Tuning a minibinder against a beta/gamma crystallin

The site on this beta/gamma crystallin from Rhodobacterales mixes aromatic and aliphatic side chains with charged loops rich in aspartate. A binder has to cover the greasy parts without stripping water from charges that it cannot pair. The starting design is a helical minibinder of 94 residues.

Target sequence: MILRALALLLSLAAPAAAQTPMSGAEFEAYTTGKTLYFSSGDVPYGVEEYFPGRRVRWSFLDGECKDGTWYEAQDHICFEYEDDTPAQCWQFFEGPTGLRARFQGDSPDRELYETHQADEPMYCKGPRVGA

Starting binder sequence: SEEERLEQLLSFLEHYPENSAAVILAAYAIIARILRDNPDNEEARELLEIVRRYHREYFGAANGGQAPTPAARAARFRELRERVRELLRRVRRQ

The two are predicted to dock like this:
Amino acid sequence: MILRALALLLSLAAPAAAQTPMSGAEFEAYTTGKTLYFSSGDVPYGVEEYFPGRRVRWSFLDGECKDGTWYEAQDHICFEYEDDTPAQCWQFFEGPTGLRARFQGDSPDRELYETHQADEPMYCKGPRVGA
Amino acid sequence: SEEERLEQLLSFLEHYPENSAAVILAAYAIIARILRDNPDNEEARELLEIVRRYHREYFGAANGGQAPTPAARAARFRELRERVRELLRRVRRQ
Repeated sequence: MILRALALLLSLAAPAAAQTPMSGAEFEAYTTGKTLYFSSGDVPYGVEEYFPGRRVRWSFLDGECKDGTWYEAQDHICFEYEDDTPAQCWQFFEGPTGLRARFQGDSPDRELYETHQADEPMYCKGPRVGA
Repeated sequence: SEEERLEQLLSFLEHYPENSAAVILAAYAIIARILRDNPDNEEARELLEIVRRYHREYFGAANGGQAPTPAARAARFRELRERVRELLRRVRRQ
């Protein structure tokens, strides 16, 4: 009993293998019902609210919001928004303080990081988002 | 205003590392908003084409095409940044 516990503790101390991107099911379970803020280093980037049914609302923190949906494509989570932008595909990784997001084809040093989750509904100006 | 949108875009372009895909995605959205408000803005349309080409190059790599080199990515980023600076200066002079 004690020897097995010690062996498991020693196994857990070894460096982890390279992280596998989150599946659509894992991403859905983590995100649905939350509002996540993302940054690159110390520079705030944006906020996204996640609704049931794989629906999202995004803002670049300027009060303008756009609605969209997401879907899984292989090991990527792809987003389509109502604003004519092309679909955006990311790999997501669960870290100790929240999600990391890597745009398709980017290196690991270009990731966005979840900094916090909102305690209140995302602010959006105008009728585009709820009128 | 167009001035406020260009200021936001330039802030992203100046604060993020060159060849940041996140900044290019923000640029796409901001330029699209400029064109929504003024569809006849030829310079904004040209900027949008730069951003669309950059995004297509990323998708081409994911779909079996060749990824752009780091130098090519940095060159497109610098081109976009300088074009935005120039347009902002012209808007401010009006």

All structures and binding outcomes here are computed predictions, and none has been checked by experiment. Each trial alters the working design, meaning the best binder so far, and is compared with it.

Trial 1. Binder Asn19 hydrogen-bonds to target Arg110, and binder Ala29 rests against target Phe60. With N19E and A29R introduced, predicted affinity falls, and the pair is dropped. No reliable bound structure emerges. A long, charged arginine may fit poorly beside Phe60, but its effect cannot be separated from that of N19E.

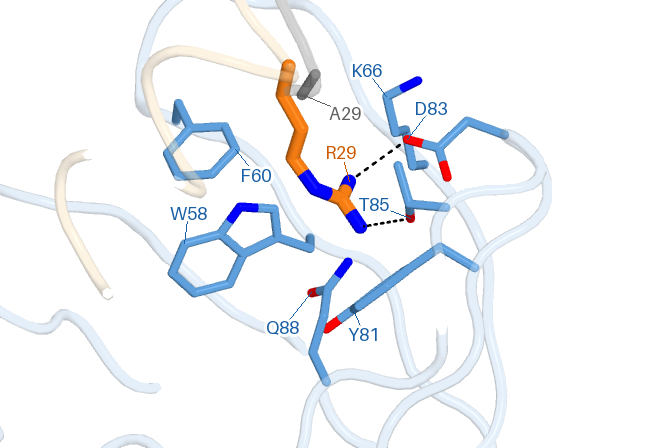
A29R is shown with the old side chain in gray, the new one in orange, and target residues including Phe60, Lys66 and Asp83 in blue. These views use one predicted model apiece and draw its polar contacts as dashes; the text follows the consensus of the predictions, so the two can differ.

Trial 2. Q8E and R73F replace binder residues that only graze the target, Gln8 at Phe60 and Asp62, and Arg73 at Gly105 and Asp106. Together they make the binder less sticky in the model and are discarded. The complex is too uncertain to read, though both make the binder more negative near target aspartates, which may be unfavorable.

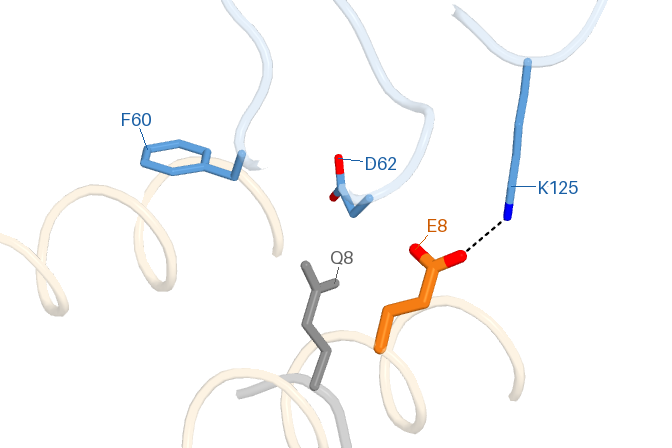
Q8E is shown with target Phe60, Asp62 and Lys125.

Trial 3. Binder Arg5 forms a salt bridge with target Glu64, and binder Ala21 touches target Phe103. The variant with R5F and A21I gives a predicted loss of affinity and is set aside. Its contacts cannot be placed reliably, but phenylalanine cannot form that salt bridge, which is one possible cost.

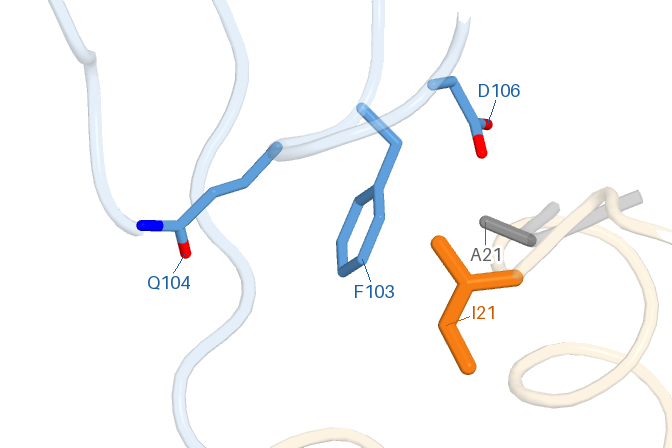
A21I is shown with target Phe103, Gln104 and Asp106.

Trial 4. The binder is changed by R5Y, at the partner of target Glu64, and A26F, where alanine meets target Phe60. Predicted binding is impaired, so the starting design stays. With no trustworthy structure, a lost charge pair and crowding at Phe60 are both only plausible explanations.

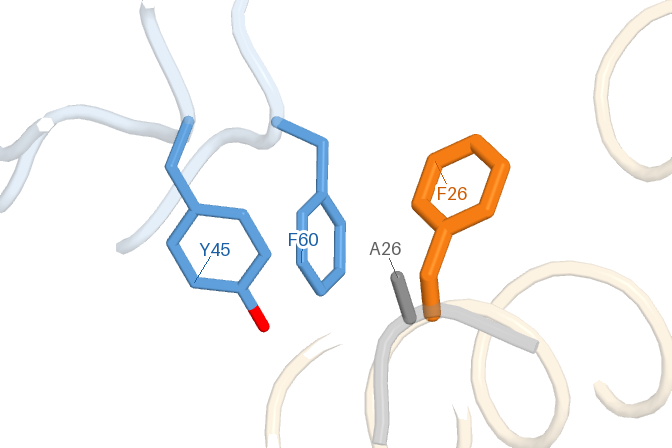
A26F is shown with target Tyr45 and Phe60.

Trial 5. L25M replaces a leucine in binder helix 2 that lies against target Gln88 and Phe103. Compared with the working design, predicted affinity is about the same, and leucine stays. Methionine keeps both contacts and adds target Pro86, while elsewhere contact with target Leu112 grows and packing at Phe103 thins. The position seems to accept either flexible, nonpolar side chain.

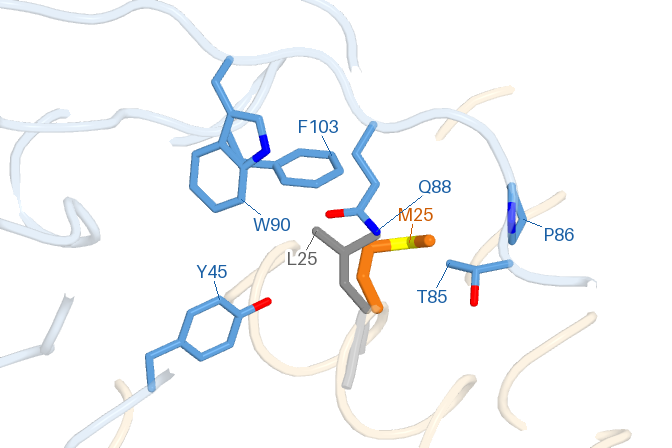
L25M is shown with target Pro86, Gln88, Trp90 and Phe103.

Trial 6. Phe59, in binder helix 3, just brushes target Pro86 and Ala87. With F59S introduced, predicted affinity holds steady, and the substitution is not kept. Serine grazes target Phe103 and Gln104. Binder Tyr28 gains a hydrogen bond to the target backbone, while binder Tyr58 loses its hold on target Phe103 and Asp106. These changes may offset one another.

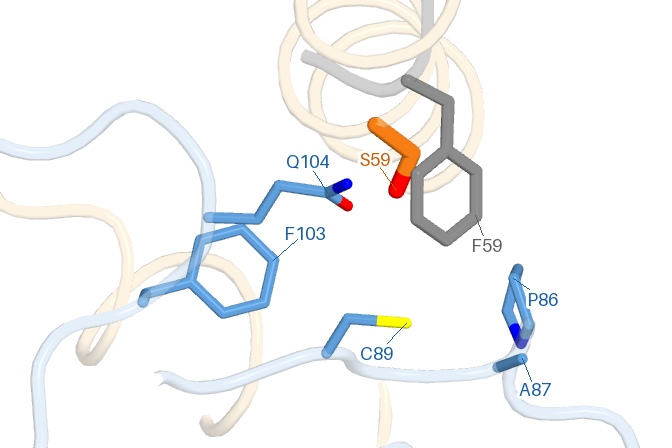
F59S is shown with target Pro86, Ala87, Phe103 and Gln104.

Trial 7. Y16F removes the hydroxyl from a binder loop residue that touches target Ser40. It makes the binder stickier in the model and joins the working design. Phe16 keeps Ser40 and also reaches target Val43 and Tyr45, although binder Tyr58 loses contact with target Phe103. Without a polar tip to keep hydrated, the ring probably settles more closely onto these strand residues.

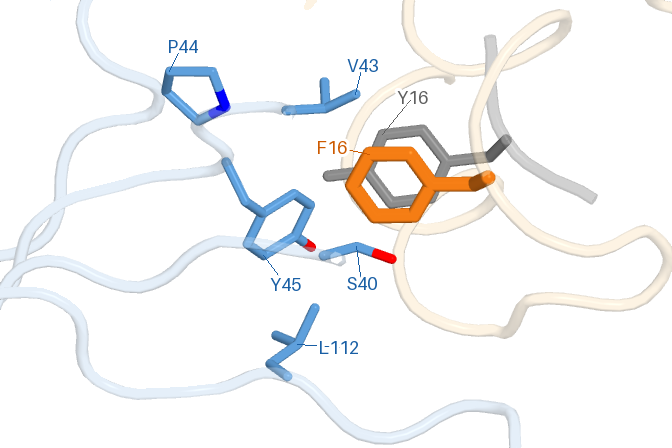
Y16F is shown with target Ser40, Val43 and Tyr45.

Trial 8. In binder helix 2, Tyr28 leans on target Thr85, while Ala32 has no steady partner. The variant with Y28F and A32L gives a predicted gain in affinity, and both are carried forward. Phe28 covers target Thr85 and Pro86, Leu32 reaches target Asp84 and Thr85, and binder Phe12 gains target Phe60. Broader nonpolar coverage of the Thr85 loop likely helps, though neither substitution can be credited alone.

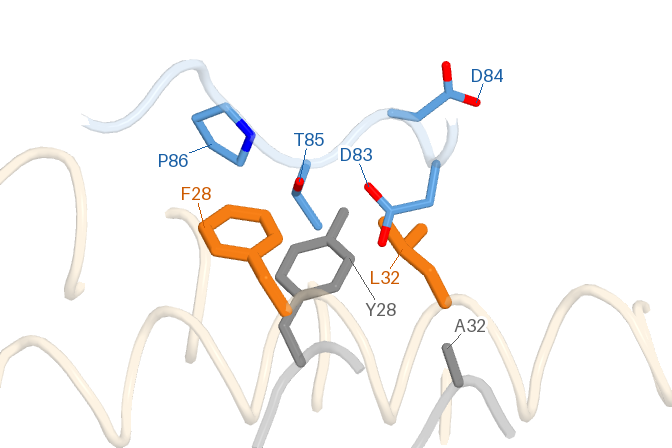
Y28F and A32L are shown with target Asp84, Thr85 and Pro86.

Trial 9. The binder is changed by A21I and A26Y, enlarging alanines that touch target Phe103 and Phe60, respectively. Predicted binding is severely impaired, and the pair is dropped. Both new residues keep those partners, but binder Gln8 and Phe12 lose Phe60, and binder Ala22 loses target Leu112. As may be true in trial 4, a ring at position 26 seems to crowd Phe60.

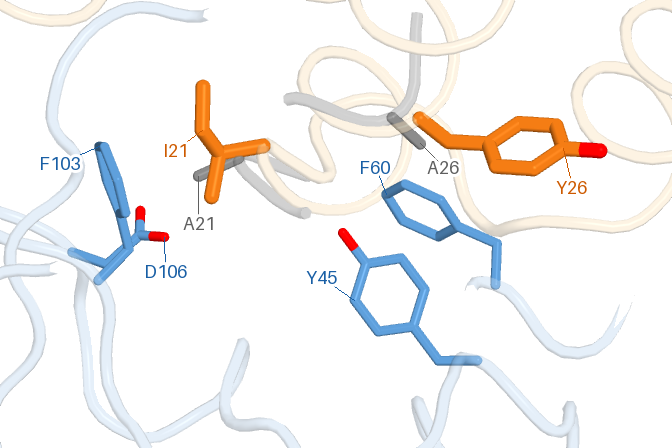
A21I and A26Y are shown with target Tyr45, Phe60 and Phe103.

Trial 10. L32F and H55S alter the binder's contacts with one target loop, where Leu32 meets Asp84 and Thr85, and His55 meets Pro86. Compared with the working design, the variant shows a predicted loss of affinity and is discarded. Phe32 retains only Asp84, Ser55 hardly reaches Pro86, and binder Leu25 loses target Trp90. Either substitution could loosen the fit around the loop.

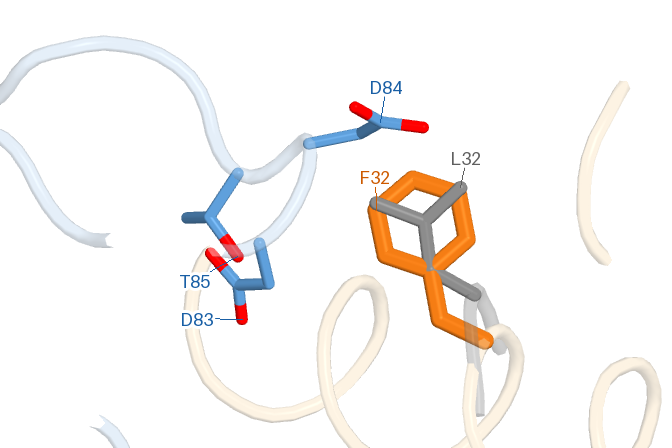
L32F is shown with target Asp83, Asp84 and Thr85.

Trial 11. Binder Gln8 now hydrogen-bonds to the backbone of target Phe60 and touches target Asp62, while binder Ala21 sits against target Phe103. With Q8R and A21I introduced, predicted affinity rises, and both enter the working design. Their partners are unchanged, and binder Arg36 loses its salt bridge to target Glu64, so the contacts do not explain the gain. Positive charge near Asp62 or more nonpolar surface against Phe103 may contribute. The result also suggests that A21I is not the main liability in trials 3 and 9.

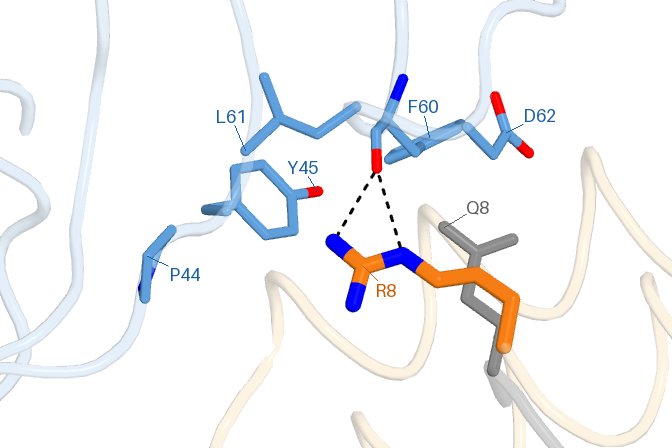
Q8R is shown with target Phe60, Leu61 and Asp62.

Trial 12. F12M replaces a binder ring touching target Tyr45 and Phe60, and R33K replaces an arginine that pairs with target Asp62 and touches Glu64. They make the binder far less sticky in the model and are dropped. Met12 keeps only Tyr45, Lys33 preserves the arginine's contacts, and binder Arg36 regains Glu64. Lost aromatic packing is a likely cause, although lysine may also be a poorer partner.

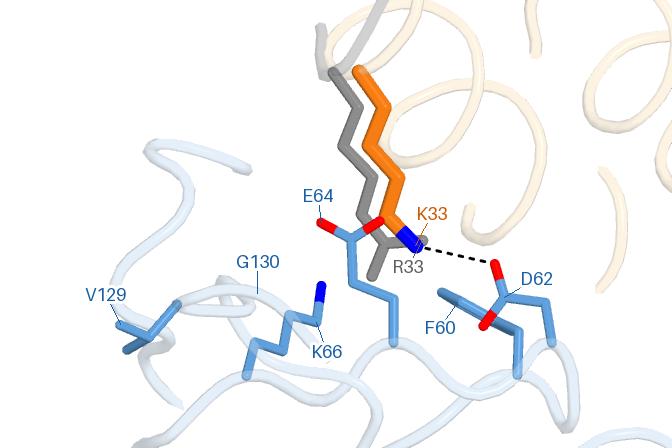
R33K is shown with target Phe60, Asp62 and Glu64.

Trial 13. Binder Tyr58 rests on target Phe103 and hydrogen-bonds to the backbone of target Gln104. The Y58H variant gives roughly equal predicted affinity, so tyrosine stays. Histidine keeps both interactions and adds target Asp106, while other contacts rearrange, including the loss of the salt bridge from binder Arg73 to Asp106. Either hydrogen-bonding ring appears to serve.

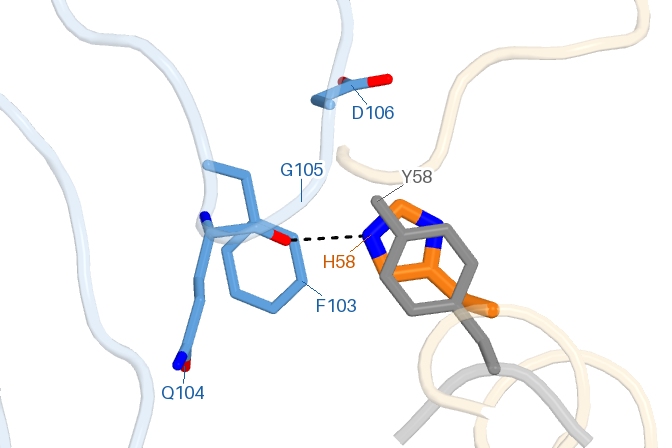
Y58H is shown with target Phe103, Gln104 and Asp106.

Trial 14. The binder is changed by R8M, where arginine bonds to the target Phe60 backbone and touches Asp62, and by D37W, at a helix 2 position without steady target contact. Predicted binding is greatly impaired, and neither is kept. Met8 touches Phe60 and Asp62 but lacks the hydrogen bond, and Trp37 finds no steady partner. Losing that bond and the positive charge probably hurts, though Trp37 could also disturb the binder itself.

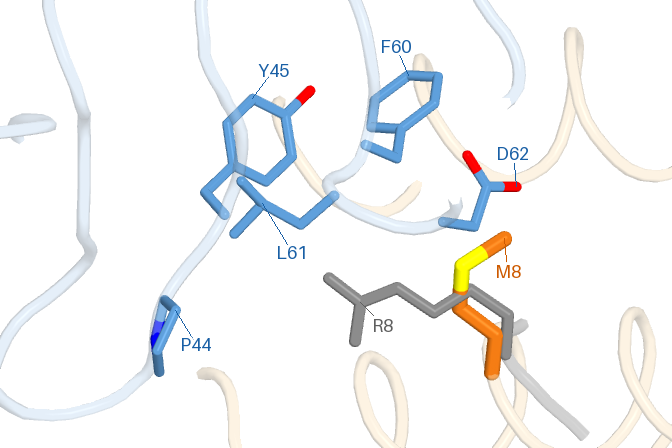
R8M is shown with target Phe60, Leu61 and Asp62.

Trial 15. F12V and L25P replace binder Phe12, against target Tyr45 and Phe60, and binder Leu25, against target Gln88, Trp90 and Phe103. Compared with the working design, the variant shows a large predicted loss of affinity and is discarded. Val12 has no steady contact, and Pro25 loses Trp90. Valine is probably too short, and proline, lacking a backbone amide hydrogen, may distort helix 2.

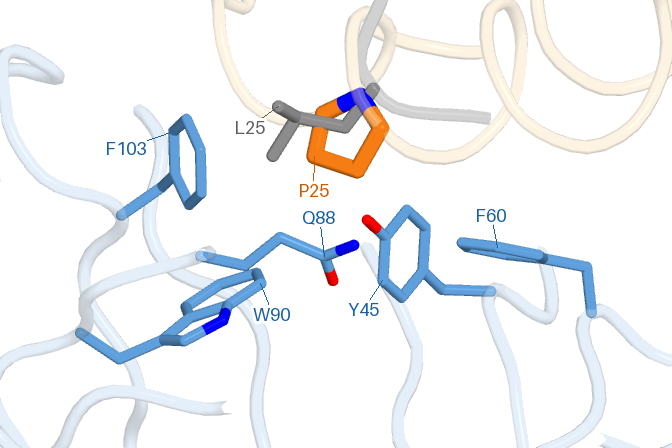
L25P is shown with target Gln88, Trp90 and Phe103.

Trial 16. Binder Ala29 lies against target Phe60. With A29I introduced, predicted affinity falls sharply, and alanine stays. Isoleucine touches target Phe60 and Thr85, but the binder shifts, and its Asn19, Ala22 and Leu25 lose target Arg110, Leu112 and Trp90, respectively. Despite new contacts from binder Arg5 and Arg8, the branched side chain seems to wedge helix 2 out of place.

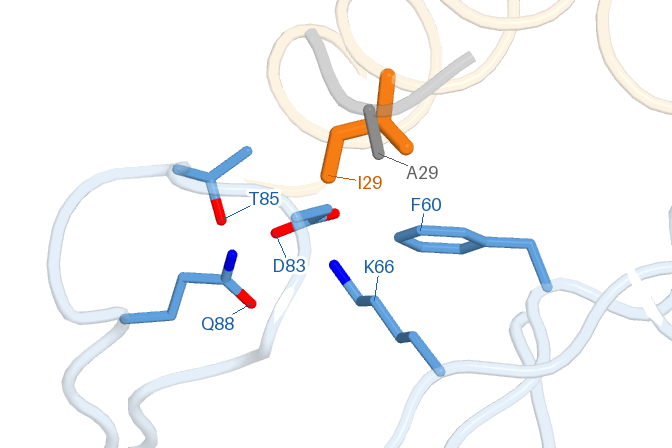
A29I is shown with target Phe60, Thr85 and Gln88.

The best design overall is that of trial 11, carrying Q8R, Y16F, A21I, Y28F and A32L. It is predicted to bind far better than the starting design, and its interface is modelled with confidence.

Final binder sequence: SEEERLERLLSFLEHFPENSIAVILAAFAIILRILRDNPDNEEARELLEIVRRYHREYFGAANGGQAPTPAARAARFRELRERVRELLRRVRRQ

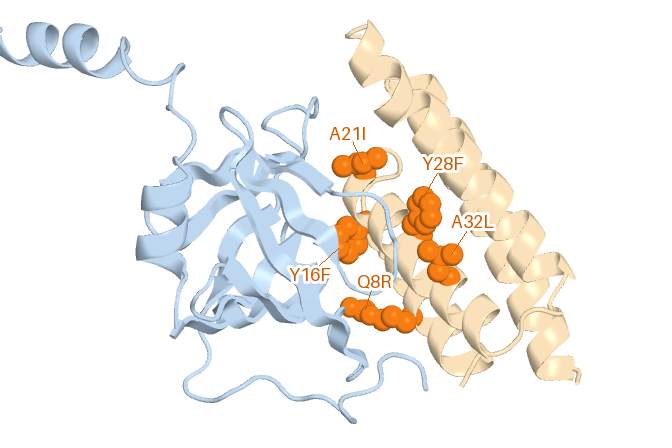
The final complex is shown with the target in pale blue, the binder in pale orange, and side chains that differ from the start as orange spheres.

For this target, the predictions favor a closely fitted nonpolar center. On the binder, that means phenylalanines at 12 and 16 around target Tyr45, and isoleucine at 21 with leucine or methionine at 25 against target Phe103. Binder Phe28, Leu32 and His55 cover the target loop at Thr85 and Pro86. Of the substitutions kept, only Y16F shows its benefit in isolation.

Around that center, the predictions favor arginines at binder positions 5, 8 and 33, facing target Asp62 and Glu64, with Arg8 also bonding to the Phe60 backbone. Binder positions 58 and 59 tolerate some change. Paired substitutions argue against removing those positive charges, shrinking Phe12 or placing proline in helix 2. Where binder positions 26 and 29 meet target Phe60, the predictions favor alanine, since every variant with a larger residue there fares worse.